The starting design was an 86-residue minibinder that lay with its first helix across the surface of 6-carboxy-5,6,7,8-tetrahydropterin synthase from Acidobacteriota. All structures and outcomes described here are unverified predictions from a structural model, not measurements.

Target sequence: MYEVMIEEEFSAAHALRGYRGKCENMHGHNWKVEVYVRGEQLDQVGMLVDFKELKAATRRVMTYLDHQNLNELKPFDIEMNPSSEHLAGFILHKVAEEISDDRVNVYKVRVWETPSTCATYETTS

Starting binder sequence: RVNFNLPDYDEDFQNFAVIARVGLKKLKGNPEPKGVSLDEVLEALKQFYSEEEIKEIFEKFIKKYGLKSSEDLLEALVQYWERRNQ

This is the structural model for those sequences.
Amino acid sequence: MYEVMIEEEFSAAHALRGYRGKCENMHGHNWKVEVYVRGEQLDQVGMLVDFKELKAATRRVMTYLDHQNLNELKPFDIEMNPSSEHLAGFILHKVAEEISDDRVNVYKVRVWETPSTCATYETTS
Amino acid sequence: RVNFNLPDYDEDFQNFAVIARVGLKKLKGNPEPKGVSLDEVLEALKQFYSEEEIKEIFEKFIKKYGLKSSEDLLEALVQYWERRNQ
């Protein structure tokens, strides 16, 4: 089983609705994003995926999130709080739509809300 | 331009710089950092904070970093936004 990882980043504002019975104040963060792809078979040039393609797909998602108030963006604008956990899942799903196939799987996303705190979403498949 | 020592990427300052930039984007699109005025930053921050809260935030950073004025704080914000783009 081979694995590759790339890093990207975005900056945005968010607040978690209903935290401890109240809406917390709006905060800004610089999120670091790690995207992981795995598979058993390399292509004819010996790559699992092209890093440029993986970064480009990931950066399209970053562009959607970057310098936004996340509480005003779908799917976070009604009931889903824009927590780091939900962001990890959202990013994984969007990148996987472009990258995952029968040979390779975007299986894990890790988002760092601070240099010392992160949330991870990992699929079982 | 005033040259001063920012505590490079102090988390409180970085988070403040991010939310100010988010507010500017909503009001003005994506303006060049060097073209941003103090009045534009204050207007952008009013989307998230009261005028009194903004005053307290500015006073906090001015005192924390030994700045002389709100214009010095604007200069720090502009420098941070420019460094992030490089």
């Amino acid at each position: 089983m081979y694995e590759v990882m790339i890093e990207e980043e975005f900056s945005a504002a968010h607040a978690l609705r209903g935290y401890r019975g109240k809406c917390e104040n709006m905060h800004g963060h610089n999120w670091k994003v790690e995207v992981y792809v795995r598979g058993e078979q390399l292509d004819q040039v010996g790559m699992l995926v092209d890093f440029k393609e993986l970064k480009a797909a990931t950066r399209r998602v970053m562009t959607y999130l970057d310098h936004q108030n996340l509480n005003e963006l779908k799917p976070f604008d009604i009931e889903m709080n824009p927590s780091s956990e939900h962001l990890a899942g959202f990013i994984l799903h969007k990148v996987a739509e472009e990258i995952s196939d029968d040979r390779v799987n975007v299986y894990k996303v890790r988002v760092w809300e601070t240099p010392s705190t992160c949330a991870t979403y990992e699929t079982t498949s | 331009r005033v040259n001063f020592n920012l505590p490079d990427y102090d988390e409180d300052f970085q988070n403040f710089a991010v939310i100010a930039r988010v507010g500017l984007k909503k009001l003005k699109g994506n303006p060049e950092p060097k073209g941003v005025s103090l009045d534009e930053v204050l207007e952008a921050l009013k989307q998230f904070y009261s005028e009194e809260e903004i005053k307290e935030i500015f006073e906090k950073f001015i005192k924390k970093y030994g700045l002389k004025s709100s214009e010095d704080l604007l200069e720090a914000l502009v420098q941070y936004w420019e460094r992030r783009n490089q």

Along that helix, binder E11 touched target T114, while binder Q14 and N15 hydrogen-bonded to target N30 and the backbone of G28, respectively. Binder V18, I19 and V22 formed a nonpolar stripe over target S11 to A13, M26, G28 and H67 to N69. Binder R21 and K25 leaned on target H67, and binder K26 paired with target E72. From the second helix, binder F48 met target M26. From the fourth, binder Y80 and R84 hydrogen-bonded to target N30, with R84 also reaching target E9 and S11.

Each round made substitutions in the binder's parent sequence, the best design up to that point. The first tested Y49L, at a loop tyrosine that only grazed target M26. Here the substitution was predicted to keep binding steady. The leucine found no lasting partner, and a few contacts came and went elsewhere, suggesting that the ring contributed little in this pose. The parent was kept.

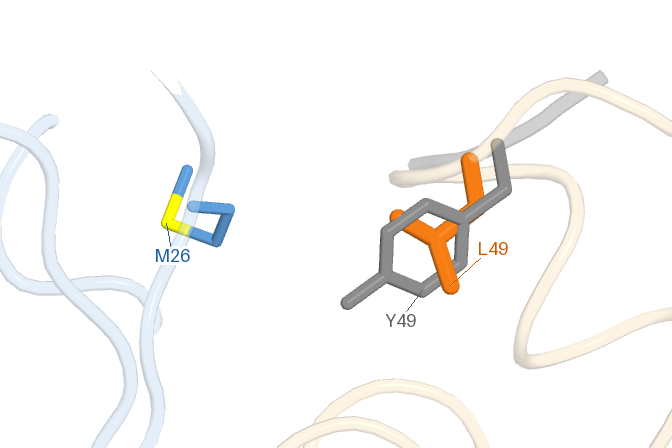
Y49L beside target M26, with the old side chain in gray, the new one in orange and target residues in blue, as in all the close-ups. Only one of the repeated predictions is pictured each time, with dashes for its possible hydrogen bonds; some don't hold up in repeat predictions, and the text doesn't count them.

The second round combined R21D and F48Y, where the arginine had rested on target H67 and the phenylalanine on target M26. The double variant was predicted to bind worse and was dropped. The short aspartate scarcely reached H67, while the tyrosine kept M26 and added target N69. An acid near target D66 may have been unwelcome, but either substitution could have been responsible.

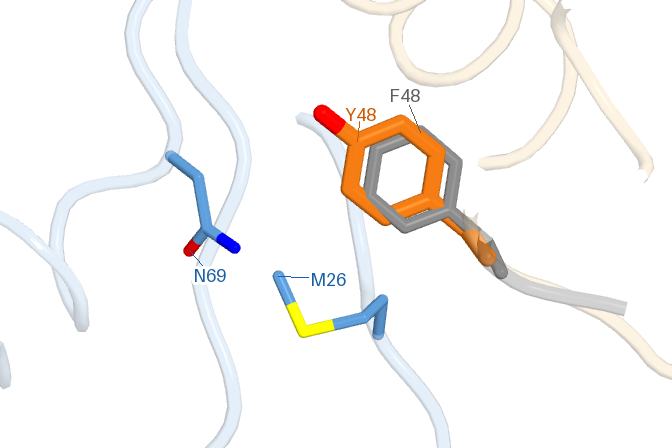
F48Y with target M26 and N69.

The third round tried V22H in the first helix, where the valine nestled among target A12, A13, H67, Q68 and N69. Relative to the parent sequence, V22H seemed to strongly disfavor complex formation. The model could not place the variant reliably, and it was discarded. A larger, polar ring probably fitted poorly into so enclosed a space.

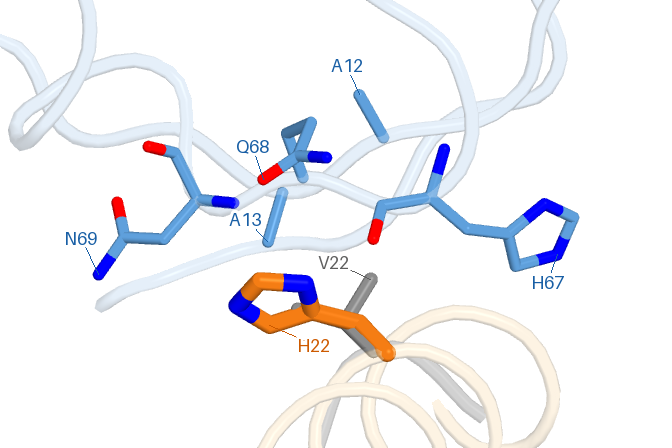
V22H laid onto the parent's pose, among target A12, A13, H67, Q68 and N69.

Next, Y80F removed the hydroxyl of a fourth-helix tyrosine that hydrogen-bonded to target N30. With Y80F, predicted binding weakened sharply, and no dependable pose emerged. Since the ring was preserved, the likeliest explanation was that the hydroxyl helped anchor the binder to the asparagine's amide. Tyrosine stayed.

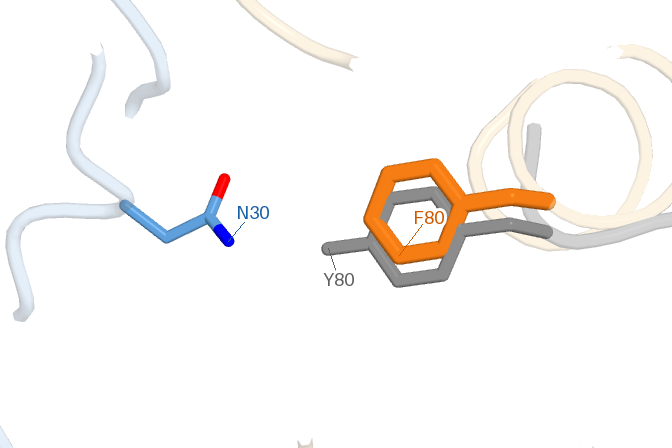
Y80F with target N30.

The fifth round, V22S, put a small polar side chain in place of the valine between target A12 and A13 and the H67 to N69 loop. Here the substitution lowered predicted binding greatly and left the pose uncertain. Serine would probably underfill the space and bury a hydroxyl where nonpolar surface had been. It was not kept.

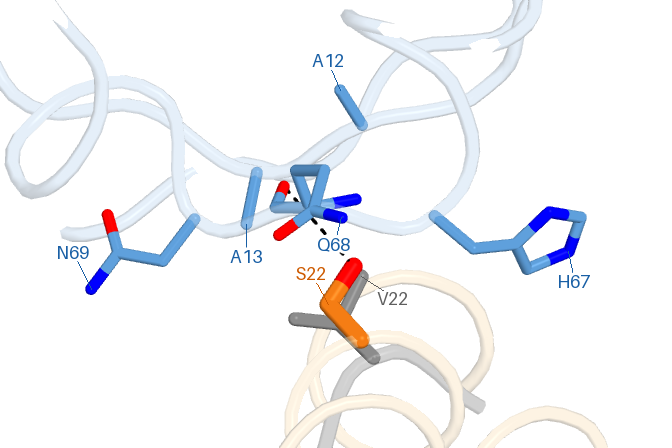
V22S among target A12, A13, H67, Q68 and N69.

V22L then lengthened the same valine by one carbon, again facing the target's alanine pair and H67 loop. The V22L variant was predicted to bind worse, though the loss was smaller than with histidine or serine. It too lacked a trustworthy pose, so valine remained. Together these results suggested that the site selected for compact shape as well as nonpolar character.

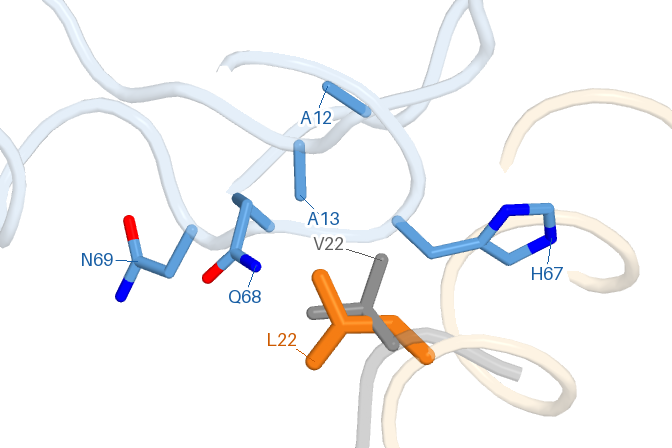
V22L among target A12, A13, H67, Q68 and N69.

The seventh round moved one helical turn back for V18Y, at a valine lying against target S11, A12 and G28. Relative to the parent sequence, V18Y seemed to disfavor complex formation. The tyrosine hydrogen-bonded to target S11 and the backbone of H29 and N30, and lay against G28 and H29. However, the binder shifted, parting its R21 from target H67 and its V22 from target A12. The new bonds apparently did not repay the cost of accommodating the ring, and the parent stood.

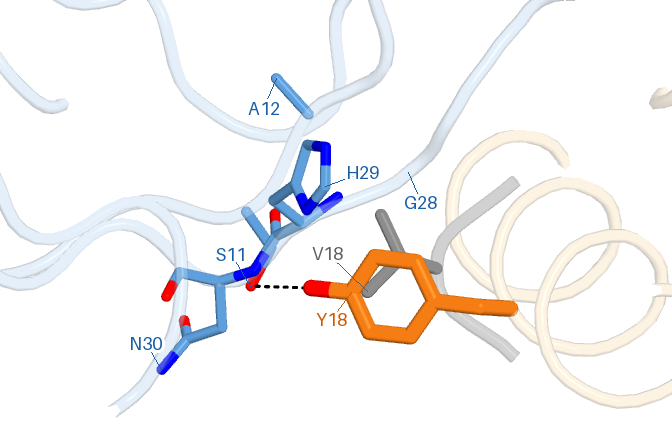
V18Y with target S11, A12, G28, H29 and N30.

The eighth round tested F61L in the third helix, at a phenylalanine with no persistent target contact. With F61L, predicted binding improved, and the variant became the parent sequence. The leucine also stayed clear of the target. Elsewhere, binder Y9 settled against target P115 and binder Q14 against target N30, while binder N15 and I19 lost their packing on target G28 and A13, respectively. Repacking within the binder may have adjusted its helices, but no direct contact explained the gain.

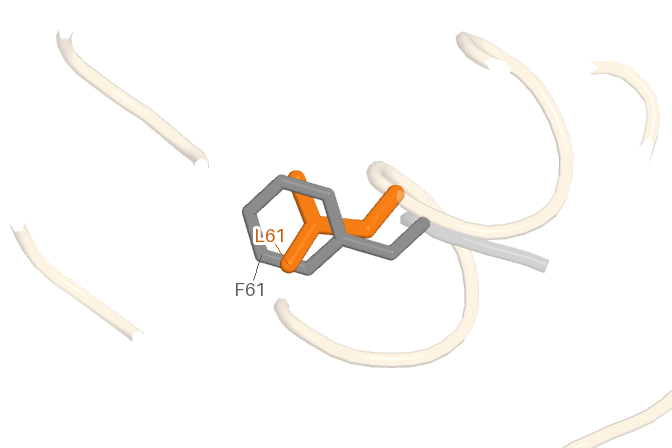
F61L, with no target residue close enough to be drawn.

The ninth round paired Y9E with N15W. The loop tyrosine had covered target P115, and the asparagine had hydrogen-bonded to the backbone of target G28. Here the substitutions lowered predicted binding greatly and were set aside. The glutamate still touched P115, while the tryptophan lay on target H27 and G28 without the hydrogen bond. Losing that bond or trading an aromatic ring for a charge could each have been costly, and the effects were not separated.

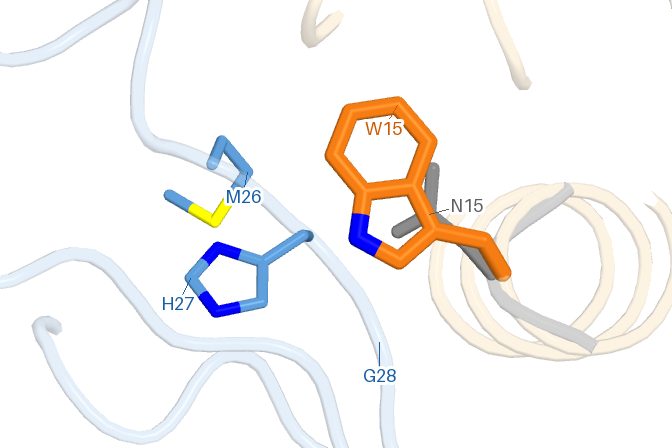
N15W with target M26, H27 and G28.

In the tenth round, K26A shortened the first-helix lysine that formed a salt bridge with target E72. The K26A variant was predicted to bind about as well, and the parent was retained. The alanine had no regular partner, though binder Q86 gained a hydrogen bond to target N30. Salt bridges at the rim of an interface often contribute little because water competes for both charges, which may have applied here.

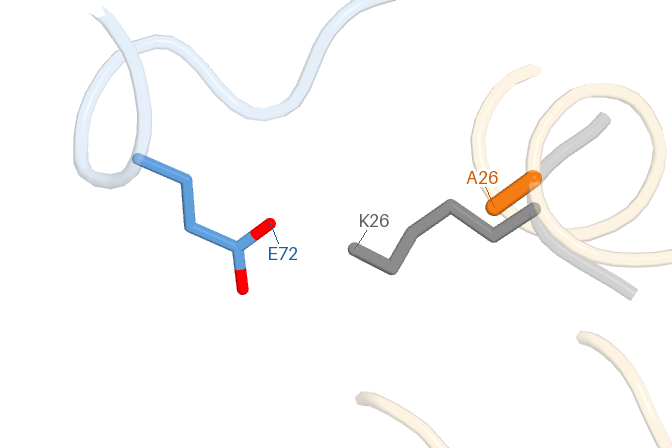
K26A with target E72.

The eleventh round joined I19E to E53Q. The isoleucine had pressed against target M26 and H27, whereas the third-helix glutamate had no lasting target contact. Relative to the parent sequence, the pair seemed to disfavor complex formation, and neither was adopted. E19 left M26, lay against target H27 and G28, and hydrogen-bonded to the G28 backbone, while Q53 remained off the interface. Partly burying a charge in place of a nonpolar group was a plausible cause, although I19E was not tested alone.

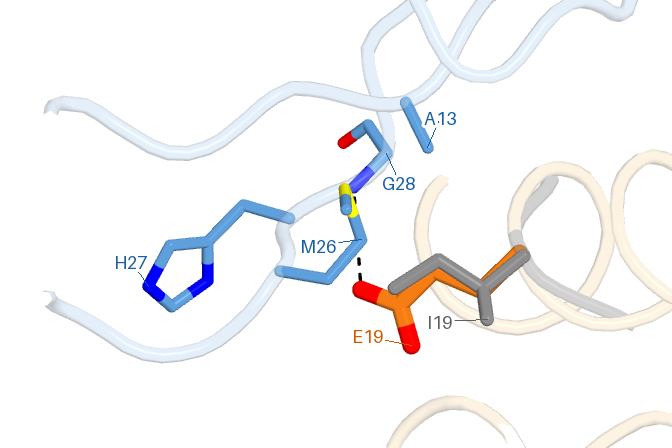
I19E with target A13, M26, H27 and G28.

The twelfth round brought together V18L and R21E, replacing the valine over target S11, A12 and G28 and the arginine on target H67. With both substitutions, predicted binding weakened severely, and the variant, which had no reliable pose, was dropped. Extra bulk at binder position 18 or the reversed charge at position 21 could have been responsible.

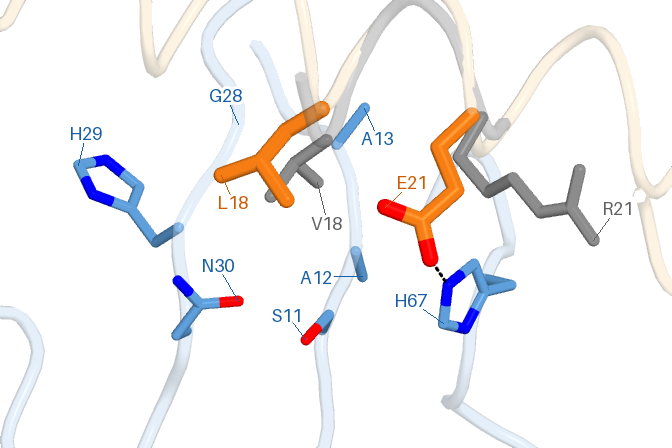
V18L and R21E with target S11, A12, A13, G28, H29, N30 and H67.

V18H followed, placing an imidazole where the valine met target S11, A12 and G28. Here the substitution lowered predicted binding greatly, and the binder's placement was again uncertain. As with tyrosine, the ring was probably too large for a spot so near the target's backbone. Valine was retained.

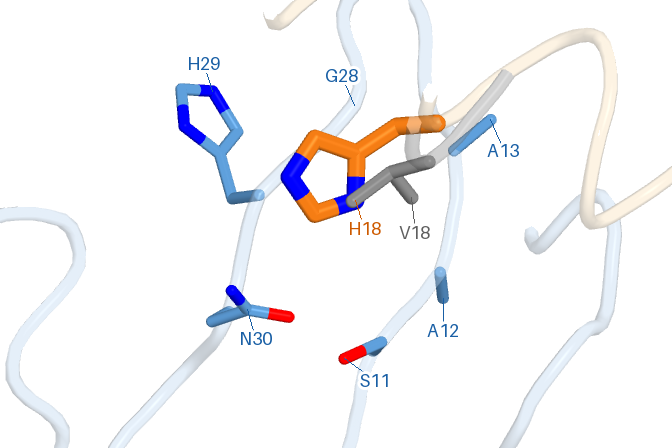
V18H with target S11, A12, A13, G28, H29 and N30.

The fourteenth round tested N15S, at the asparagine hydrogen-bonded to the backbone of target G28. The N15S variant was predicted to bind better and became the parent sequence. Serine preserved the hydrogen bond and also fitted against G28, although binder K25 lost its bond to the backbone of target D66. Glycine leaves its backbone exposed, and a short polar side chain could probably use it at closer range.

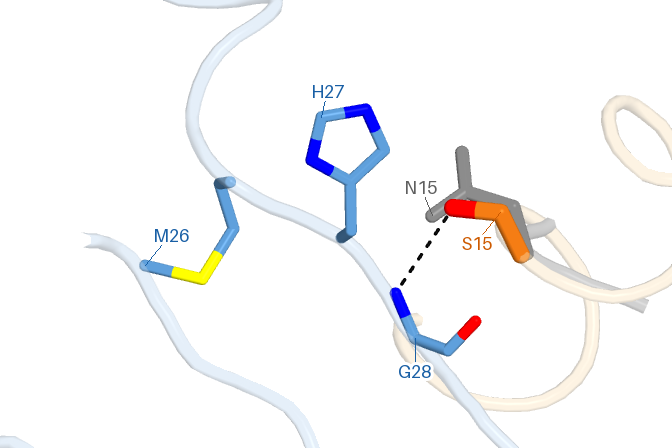
N15S with target M26, H27 and G28.

S15P then exchanged that serine, which both touched and hydrogen-bonded to target G28, for proline. Relative to the parent sequence, S15P seemed to strongly disfavor complex formation. A bond between backbones still linked the position to G28, and binder V18, I19 and V22 picked up contacts with target H29 or A13. Proline, however, has neither a hydroxyl nor a backbone NH, so it probably gave up a useful interaction while straining the helix. Serine stayed.

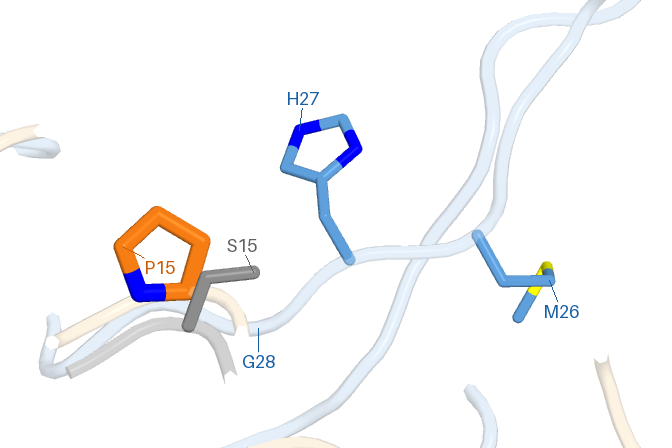
S15P with target M26, H27 and G28.

The sixteenth round tried Q14V, at a first-helix glutamine resting against target N30. With Q14V, predicted binding held steady, and the parent was unchanged. The valine only brushed target G28 and N30, while binder V22 gained contact with target N69 and binder K25 recovered its bond to target D66. The glutamine's contact thus appeared dispensable.

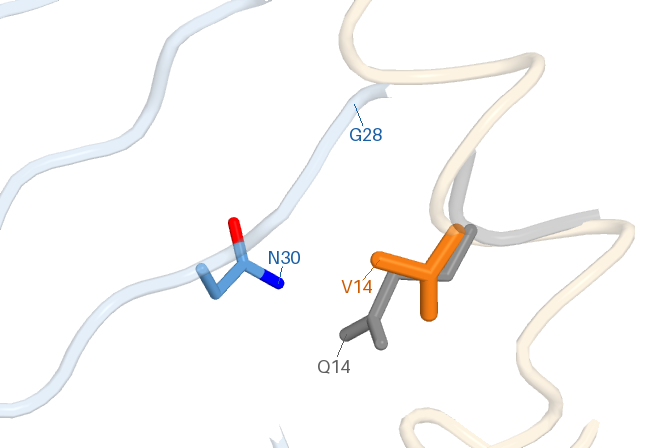
Q14V with target G28 and N30.

The seventeenth round tested V18L by itself, at the valine seated on target S11, A12 and G28. Here the substitution lowered predicted binding greatly and was not kept. The leucine retained S11 and G28 but exchanged A12 for target H29. Even one extra carbon apparently spoiled the fit, so V18L could have accounted for the earlier loss without help from R21E.

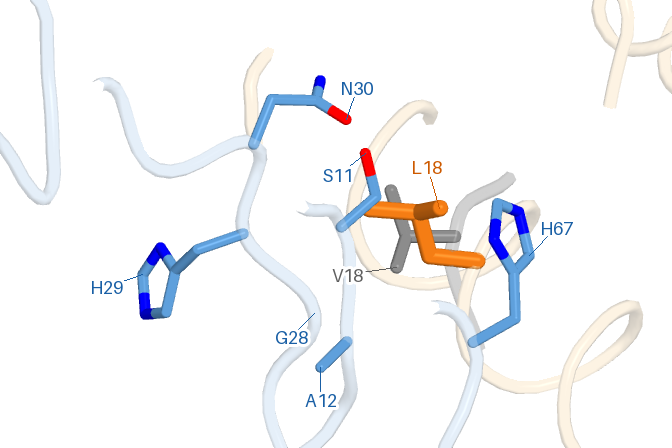
V18L with target S11, A12, G28, H29, N30 and H67.

The eighteenth round combined F4Y, at a loop phenylalanine without a lasting target contact, and R21A, at the arginine lying on target H67. The double variant was predicted to bind better and became the parent sequence. Y4 stayed off the interface, and A21 hardly reached H67. However, binder P31 now met H67, and binder K25 and Y49 hydrogen-bonded to the backbones of target D66 and M26, respectively. Removing the long arginine may have let the binder settle closer, but the credit could not be assigned to either substitution.

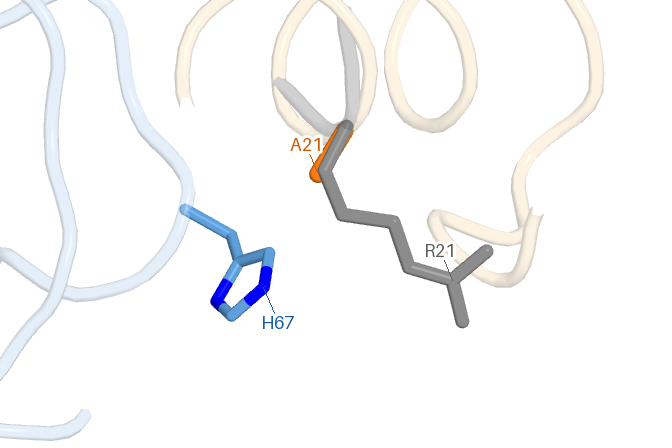
R21A with target H67.

That variant, carrying F4Y, N15S, R21A and F61L, was the best design overall. It was predicted to bind far better than the starting design, and its interface was modelled with confidence.

Final binder sequence: RVNYNLPDYDEDFQSFAVIAAVGLKKLKGNPEPKGVSLDEVLEALKQFYSEEEIKEIFEKLIKKYGLKSSEDLLEALVQYWERRNQ

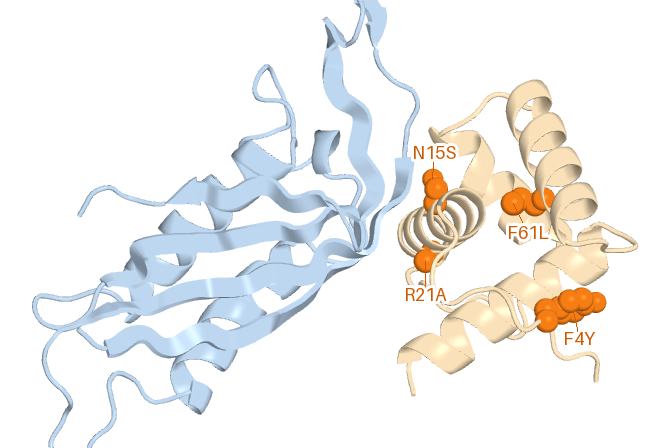
The whole final complex, with the target in pale blue, the binder in pale orange and the side chains that differ from the start as orange spheres.

For this target, the predictions favored a closely fitting helix with compact side chains at its center. Binder V18, over target S11, A12 and G28, and binder V22, against the target's H67 to N69 loop, outperformed every replacement tried. Larger residues were disfavored at both positions, as was serine at 22. Binder position 15 did best with a small polar serine bonded to the target G28 backbone, and poorly with proline. Binder Y80 appeared to need its hydroxyl for target N30, beside the salt bridge from binder R84 to target E9.

Less certainly, since the evidence came from paired substitutions, the predictions favored keeping nonpolar I19 and F48 against target M26 and avoiding acids at binder positions 9, 19 and 21 or tryptophan at 15. Alanine was acceptable at binder position 21, and positions 14, 26 and 49 each tolerated the replacement tried. Overall, the modelled interface favored preserving the snug fit of the two valines and the hydrogen bonds to target G28 and N30 over adding bulk to gain new contacts.